User: One isoleucine, on a helix of a barstar (barnase inhibitor) domain-containing protein from an unclassified Olsenella, has all three binding loops of a nanobody gathered around it.

The target is: MKKVELRESALGGPEELHALLARELGFPTYYGGNLSALADCLEELAAPTRITLEQDGSRRGDGSWFDRARAVIERSGIQNPTLEVVIHA

The starting nanobody is: QVQLQESGGGLVQPGGSLRLSCAASGSTSSINIMGWYRQAPGKQRELVAAILVYGTTAYADSVKGRFTISRDNAKNTVYLQMNSLKPEDTAVYYCTARLFGEPEDYWGQGTQVTVSS

Modelled complex:
């Protein structure tokens, strides 16, 4: 089981989120660092993986980047049963 | 173990509506995702709609704007409101549940939806 923790308060922006996930989950070197590429990579995960999101509202606002990433990650977990998404909000 | 019981299927004219229900029983405290898949004759099962324990929903493109998934936490029941039904929606509809820590879905027995003029 691969386990990755994403803390809203610890990430300064979407670039850090993408870099962390690409590194921890072994995304291809051509990974584009956008939400579409994230969904594709998460849906292709073959090894059992848990992503835990710690959301405390520190990046809250209309269209917040963390909320958008969370929605993509959650939906990818629906599409790929090897990916389990846990939300602590 | 989770048991899933669908209801609400039937025969309806194009443009009509149906509401499917699925009640979960057994070890329901760990349910992460509940949803609906459908399978038409000769076709693969496809996701129709899903709802996470956190409230996030997902829909197949072919049903967006016409179908709405919802849940009643007190009854461990998920609903699929199907409006503006088309003949291409004809299929057996299966309720599914995925538990935390378990990658395999539980499946209901299915309920037939037939849309025919």
């Amino acid at each position: 089981m691969k386990k990755v923790e994403l803390r809203e308060s610890a990430l300064g922006g979407p670039e850090e989120l993408h870099a962390l996930l690409a590194r921890e989950l072994g995304f291809p070197t051509y990974y584009g660092g956008n939400l579409s590429a994230l969904a594709d990579c998460l849906e292709e995960l073959a090894a059992p993986t848990r992503i835990t999101l710690e959301q405390d509202g520190s990046r809250r606002g209309d269209g917040s980047w963390f909320d958008r990433a969370r929605a993509v990650i959650e939906r990818s977990g629906i599409q790929n049963p090897t990916l389990e998404v846990v939300i602590h909000a | 173990q989770v048991q899933l019981q669908e209801s609400g299927g039937g025969l309806v004219q194009p443009g009509g509506s149906l509401r499917l229900s699925c009640a979960a029983s057994g070890s329901t405290s760990s349910i992460n995702i509940m949803g609906w898949y459908r399978q038409a004759p000769g076709k693969q099962r496809e996701l129709v709609a899903a709802i996470l324990v956190y409230g996030t929903t997902a829909y197949a493109d072919s049903v967006k704007g016409r179908f709405t998934i919802s849940r009643d936490n007190a009854k461990n029941t998920v609903y699929l409101q199907m409006n503006s039904l088309k003949p291409e929606d004809t299929a057996v509809y299966y309720c599914t549940a995925r538990l935390f820590g378990e990658p395999e879905d539980y499946w209901g027995q299915g309920t037939q939806v037939t849309v025919s003029s």

How do they meet?

Reply: That residue is the target's Ile78. The binder's CDR2 lies along its helix, at Glu74 and Arg75, while CDR2 and CDR3 also reach the strand from Glu84 to Ile87. Numbering is sequential along each chain, with no antibody scheme. Every structure and binding effect here is computed, and none is measured.

User: Are the binder mutations asparagine 32 to valine, threonine 56 to tyrosine and arginine 98 to glycine worth keeping?

Reply: No, predicted binding declines sharply, and the mutant has no reliable pose. Thr56 hydrogen-bonds to target Glu74, and Arg98 to the backbone of target Gly77 and Ile78; Asn32 only grazes the strand. Losing those polar anchors may explain it. The start remains the working design.

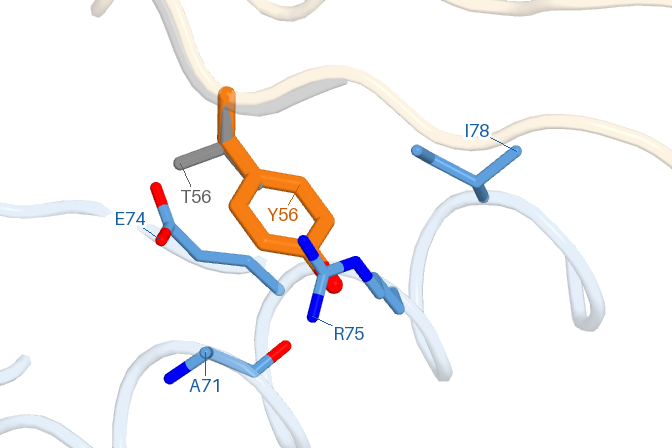
Threonine 56 to tyrosine, overlaid on the earlier pose near target Glu74 and Arg75, with the old side chain gray, the new orange and target residues blue. The close-ups each come from a single predicted structure, whose polar contacts are dashed; the description keeps to bonds found in a majority of the models.

User: Is isoleucine 33 to valine, with alanine 50 to serine and alanine 58 to leucine, better, worse or a tie?

Reply: Far worse in the prediction, with no dependable pose. Binder Ile33 and Ala50 rest against target Ile78, and Ala58 against Arg75. Changing size and polarity together probably spoils that close fit.

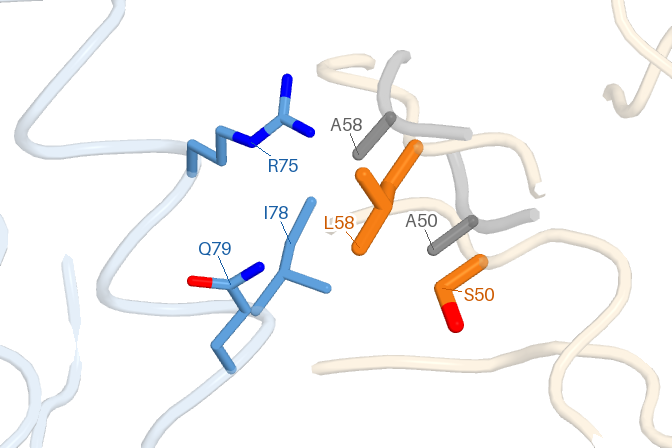
Alanine 58 to leucine and alanine 50 to serine, near target Arg75 and Ile78.

User: Would leucine 52 to serine, threonine 57 to serine and proline 103 to phenylalanine hold the target more firmly?

Reply: Yes, the model expects a firmer hold. Where Pro103 touches target Pro81, the larger Phe103 reaches Met1, Pro48 and Thr82. Both serines only brush the helix, giving up Leu52's packing and Thr57's backbone hydrogen bond. The ring's wider reach plausibly outweighs that, though it is not tested alone. This becomes the working design.

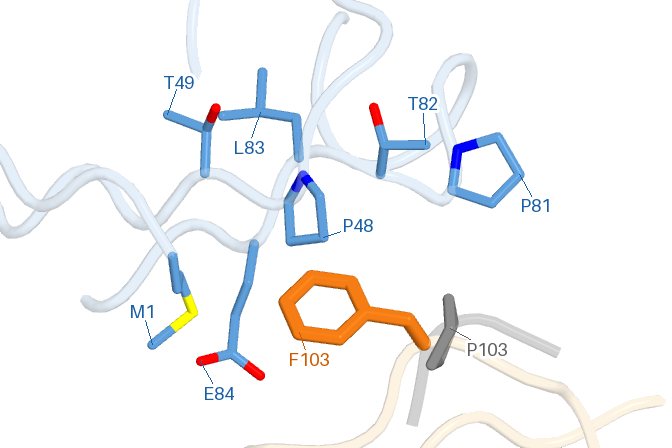
Proline 103 to phenylalanine, beside target Met1, Pro48 and Thr82.

User: What is the expected outcome of phenylalanine 100 to tyrosine?

Reply: Binding is likely much impaired. Phe100 lies against target Glu84 and Val86, whereas Tyr100 keeps only Glu84. In this setting the added hydroxyl seems to unseat the ring without finding a partner, so Phe100 stays.

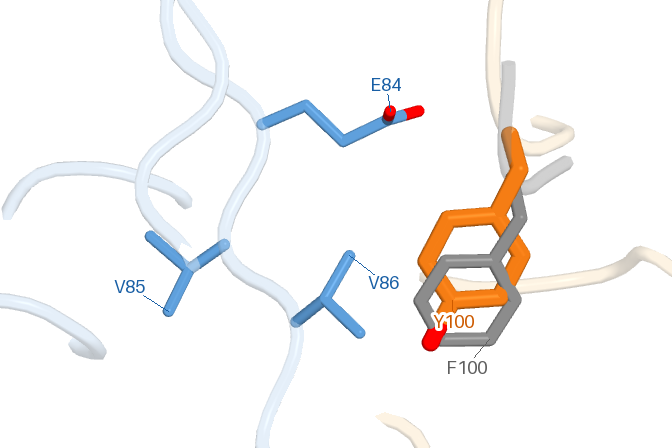
Phenylalanine 100 to tyrosine, by target Glu84, Val85 and Val86.

User: Is leucine 99 to methionine worth adopting?

Reply: Not especially; predicted binding barely changes. Either side chain only skims target Glu84, so little seems at stake. Leu99 stays.

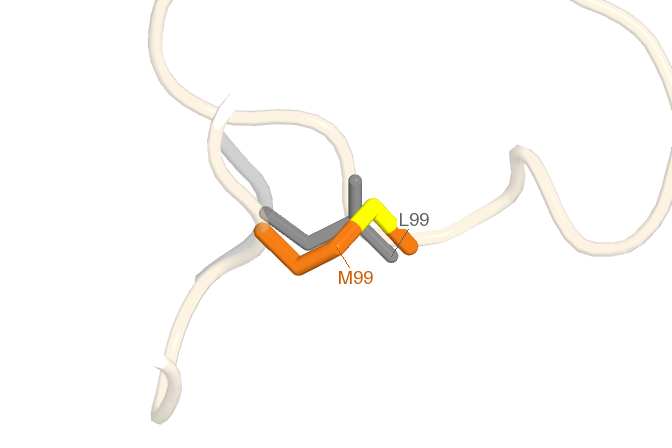
Leucine 99 to methionine, with no target residue close enough to draw.

User: How would you tag arginine 98 to glutamate?

Reply: Far worse, by prediction, and no convincing pose emerges. Arg98 lies against target Pro81, near the helix's end. Backbone carbonyls there generally welcome a positive hydrogen-bond donor, which a shorter, negative glutamate cannot supply.

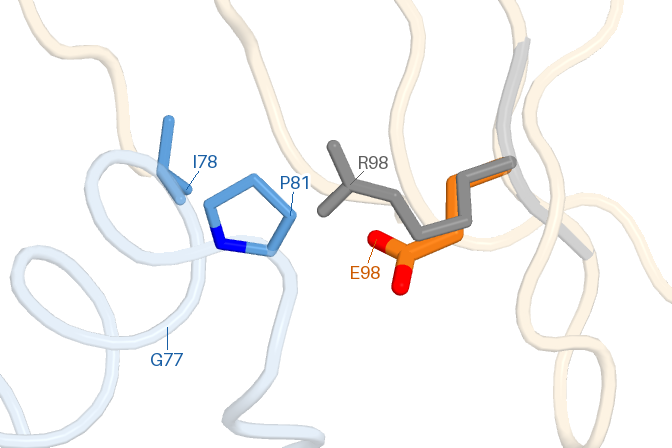
Arginine 98 to glutamate, overlaid on the earlier pose near target Gly77, Ile78 and Pro81.

User: Would asparagine 32 to tyrosine, phenylalanine 100 to tyrosine and glutamate 104 to histidine give a firmer grip?

Reply: Yes, a firmer one is predicted, and this becomes the working design. Tyr32 lies against target Glu84 and Val85, which Asn32 only grazes. Tyr100 keeps Phe100's contacts and adds Val85, and both tyrosines hydrogen-bond to Val85's backbone. Position 104 makes no lasting contact either way. Since Tyr100 alone fares badly, it may need the neighboring ring to seat it.

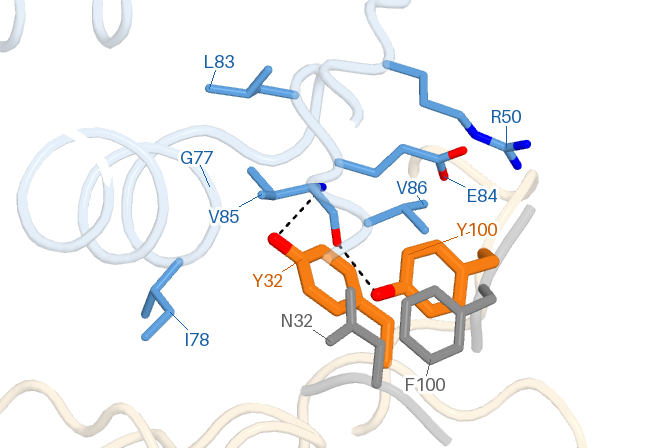
Phenylalanine 100 to tyrosine and asparagine 32 to tyrosine, along target Glu84, Val85 and Val86.

User: What is expected from tyrosine 32 to asparagine, serine 52 to valine and tyrosine 54 to arginine?

Reply: Binding is likely much weaker. Asn32 and Arg54 both let go, losing Tyr32's hold and Tyr54's on target Val86 and Ile87. Binder Tyr100 and Thr56 also lose their hydrogen bonds. Val52 settles against target Ile78, but that apparently cannot replace two rings on the strand.

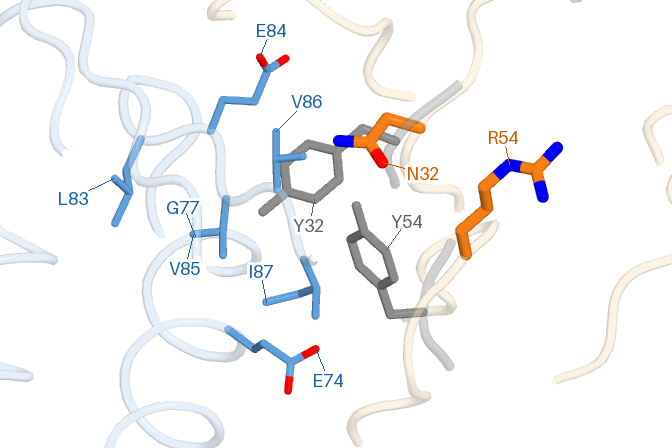
Tyrosine 32 to asparagine and tyrosine 54 to arginine, along target Glu84 to Ile87.

User: Should tyrosine 54 to aspartate, threonine 56 to serine and phenylalanine 103 to proline be kept?

Reply: No, computed binding falls steeply, leaving no trustworthy pose. The mutant gives up rings at both ends of the site, Tyr54 on target Ile87 and Phe103 on Pro48, and trims Thr56 beside Glu74. Any of these could contribute.

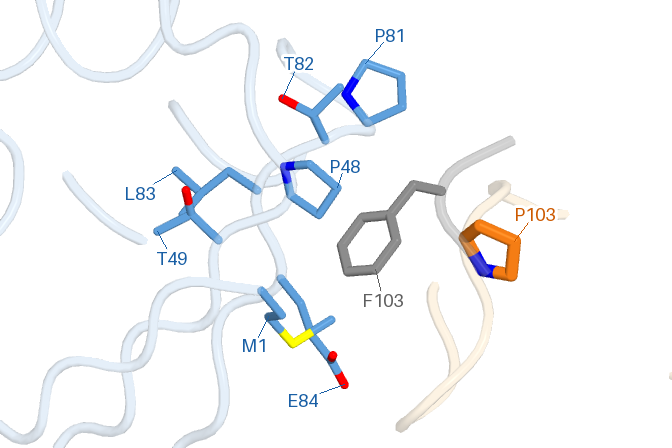
Phenylalanine 103 to proline, near target Met1, Pro48 and Thr82.

User: Better, worse or a tie for tyrosine 54 to alanine, arginine 98 to lysine and phenylalanine 103 to proline?

Reply: Far worse, as modelled, with the pose unresolved. The same two rings go, along with Arg98, which hydrogen-bonds to target Gly77. Lysine preserves the charge but lacks arginine's broad, flat donor group; its share of the loss is unclear.

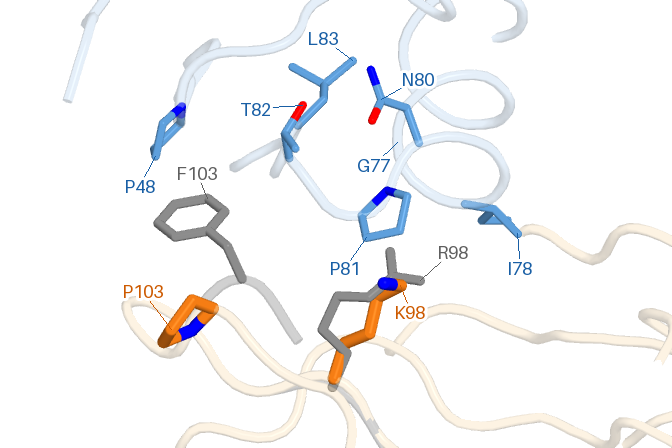
Phenylalanine 103 to proline and arginine 98 to lysine, overlaid on the earlier pose near target Pro48, Gly77 and Pro81.

User: Would tyrosine 32 to tryptophan hold on more tightly?

Reply: Yes, the predicted hold is tighter, making this the working design. Trp32 gives up the hydrogen bond to target Val85, but still covers Glu84 and Val85 and now reaches Gly77. Binder Ser52 gains a hydrogen bond to target Glu74, Tyr54 leans on Glu74, and Ala50 meets Ile78 again. Bridging strand and helix with a broader ring appears to matter more than the lost bond.

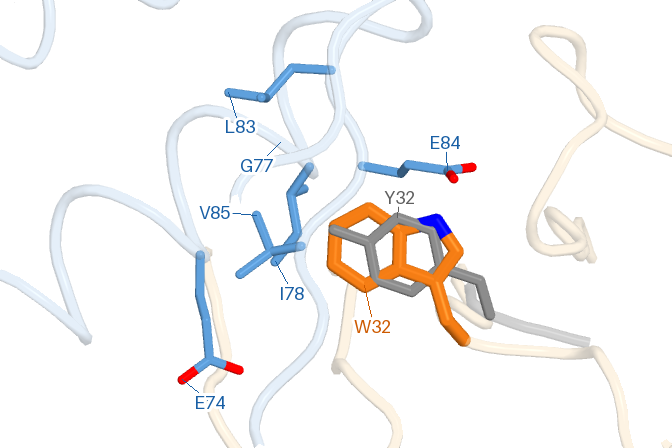
Tyrosine 32 to tryptophan, among target Gly77, Glu84 and Val85.

User: What is the forecast for serine 57 to phenylalanine?

Reply: Binding is likely impaired. Ser57's backbone hydrogen-bonds to target Arg75, while Phe57 merely brushes Arg75 and Ile78. The contacts just gained by binder Ala50, Ser52 and Tyr54 also vanish, suggesting that the bulk shifts CDR2. Ser57 stays.

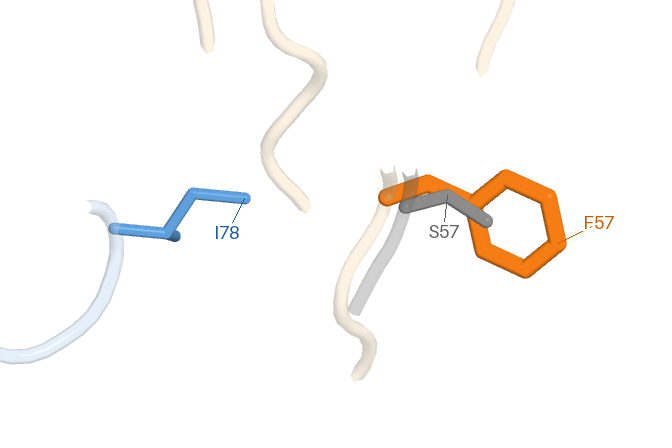
Serine 57 to phenylalanine, near target Ile78.

User: Are serine 52 to lysine, tyrosine 54 to phenylalanine and threonine 56 to leucine worth having?

Reply: No, predicted binding drops heavily, and no pose is credible. Each mutation removes a hydroxyl from a residue that hydrogen-bonds to the target: Ser52 and Thr56 to Glu74, Tyr54 to Ile87's backbone. Lysine could in principle pair with Glu74, but may be too long here.

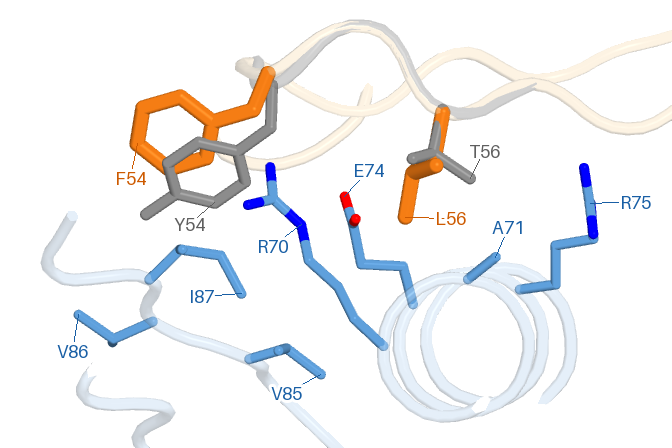
Tyrosine 54 to phenylalanine and threonine 56 to leucine, overlaid on the earlier pose near target Glu74, Arg75 and Ile87.

User: Which tag fits tyrosine 54 to glutamate, arginine 98 to methionine and glutamate 102 to leucine?

Reply: Far worse, computationally, with no settled pose. Glu54 would put a negative charge near target Glu74, and Met98 cannot donate Arg98's hydrogen bonds to the helix end. Binder Glu102 has no stable contact, so it is the least likely cause.

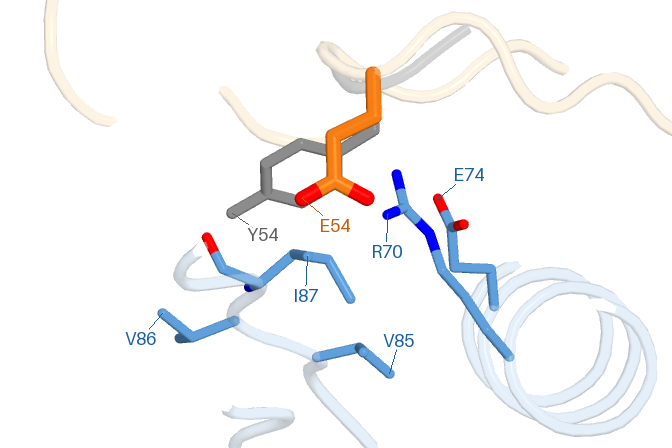
Tyrosine 54 to glutamate, overlaid on the earlier pose near target Glu74, Val86 and Ile87.

User: Would threonine 56 to glycine, glycine 101 to tyrosine and phenylalanine 103 to tyrosine bind more firmly?

Reply: No, less firmly, the model predicts. Tyr101 gains contact with target Met1 and a hydrogen bond to Arg50, but Tyr103 loses Met1 and Pro81. Gly56 bonds to target Glu74 through its backbone yet loses Thr56's packing, and binder Ser57 releases Arg75. The losses seem to outweigh the gains.

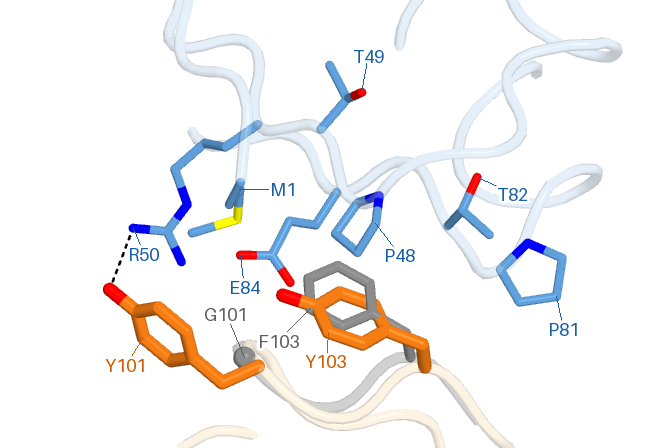
Phenylalanine 103 to tyrosine and glycine 101 to tyrosine, near target Met1, Pro48 and Arg50.

User: What should I expect of threonine 56 to serine, tyrosine 100 to proline and phenylalanine 103 to proline?

Reply: Probably much poorer binding. In place of the two rings' broad contacts, Pro100 only grazes target Glu84 and Pro103 only Pro81. Ser56 still touches target Glu74, but its hydrogen bond is gone, as are those of binder Ser52 and Ser57. Both loops appear to loosen.

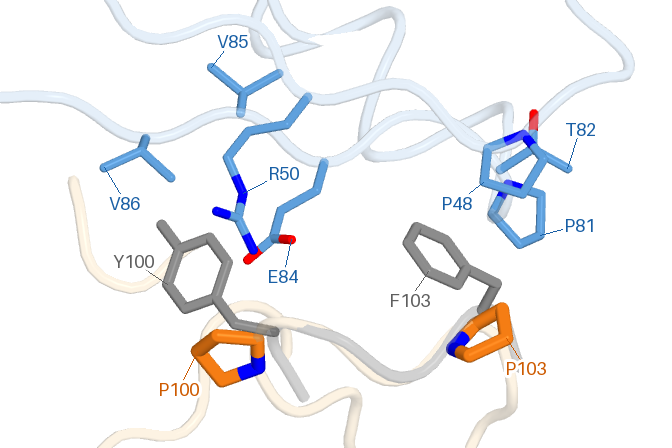
Phenylalanine 103 to proline and tyrosine 100 to proline, near target Pro81, Glu84 and Val86.

User: Is it worth adopting serine 57 to threonine, arginine 98 to leucine and tyrosine 100 to methionine?

Reply: No, a large decline is predicted, without a clear pose. Leu98 and Met100 lack the donor groups that suit the target's backbone at Gly77, Ile78 and Val85. Thr57 bonds to target Arg75 in the starting design, so it seems a lesser suspect.

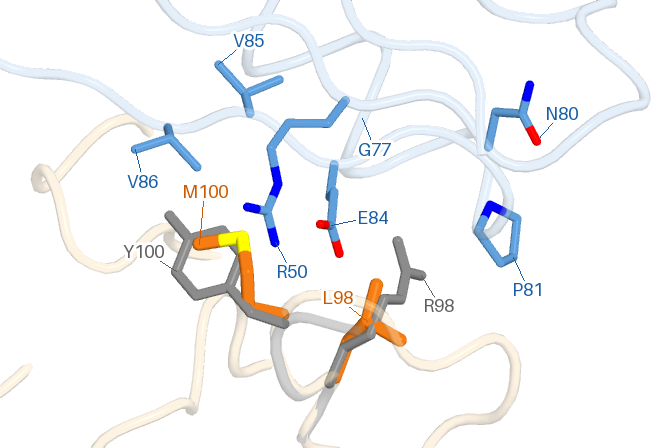
Tyrosine 100 to methionine and arginine 98 to leucine, overlaid on the earlier pose near target Gly77, Pro81 and Val85.

User: Which design comes out best, and what does this target want?

Reply: The best carries Trp32, Ser52, Ser57, Tyr100, Phe103 and His104. Its predicted binding is far better than the start's, with a confidently modelled interface.

Its sequence is: QVQLQESGGGLVQPGGSLRLSCAASGSTSSIWIMGWYRQAPGKQRELVAAISVYGTSAYADSVKGRFTISRDNAKNTVYLQMNSLKPEDTAVYYCTARLYGEFHDYWGQGTQVTVSS

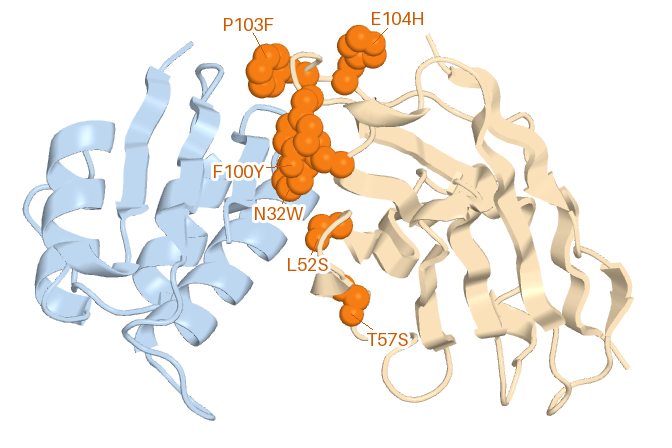
The whole final complex, target pale blue and binder pale orange, with side chains that differ from the start as orange spheres.

The predictions favor aromatic rings along the target's strand and nearby loops: binder Trp32 bridging Gly77 and Val85, Tyr54 at Ile87, Tyr100 at Val85 when position 32 is also aromatic, and Phe103 among Met1, Pro48 and Pro81. On the helix, they favor small hydroxyl side chains at binder positions 52 and 56 for Glu74, Ile33 and Ala50 against Ile78, and Arg98 donating to the backbone at the helix's end.

Single mutations argue against glutamate at 98, a bulky ring at 57, and tyrosine at 100 beside Asn32. On the less direct evidence of combined mutations, the predictions also advise against replacing Tyr54, Thr56 or Phe103.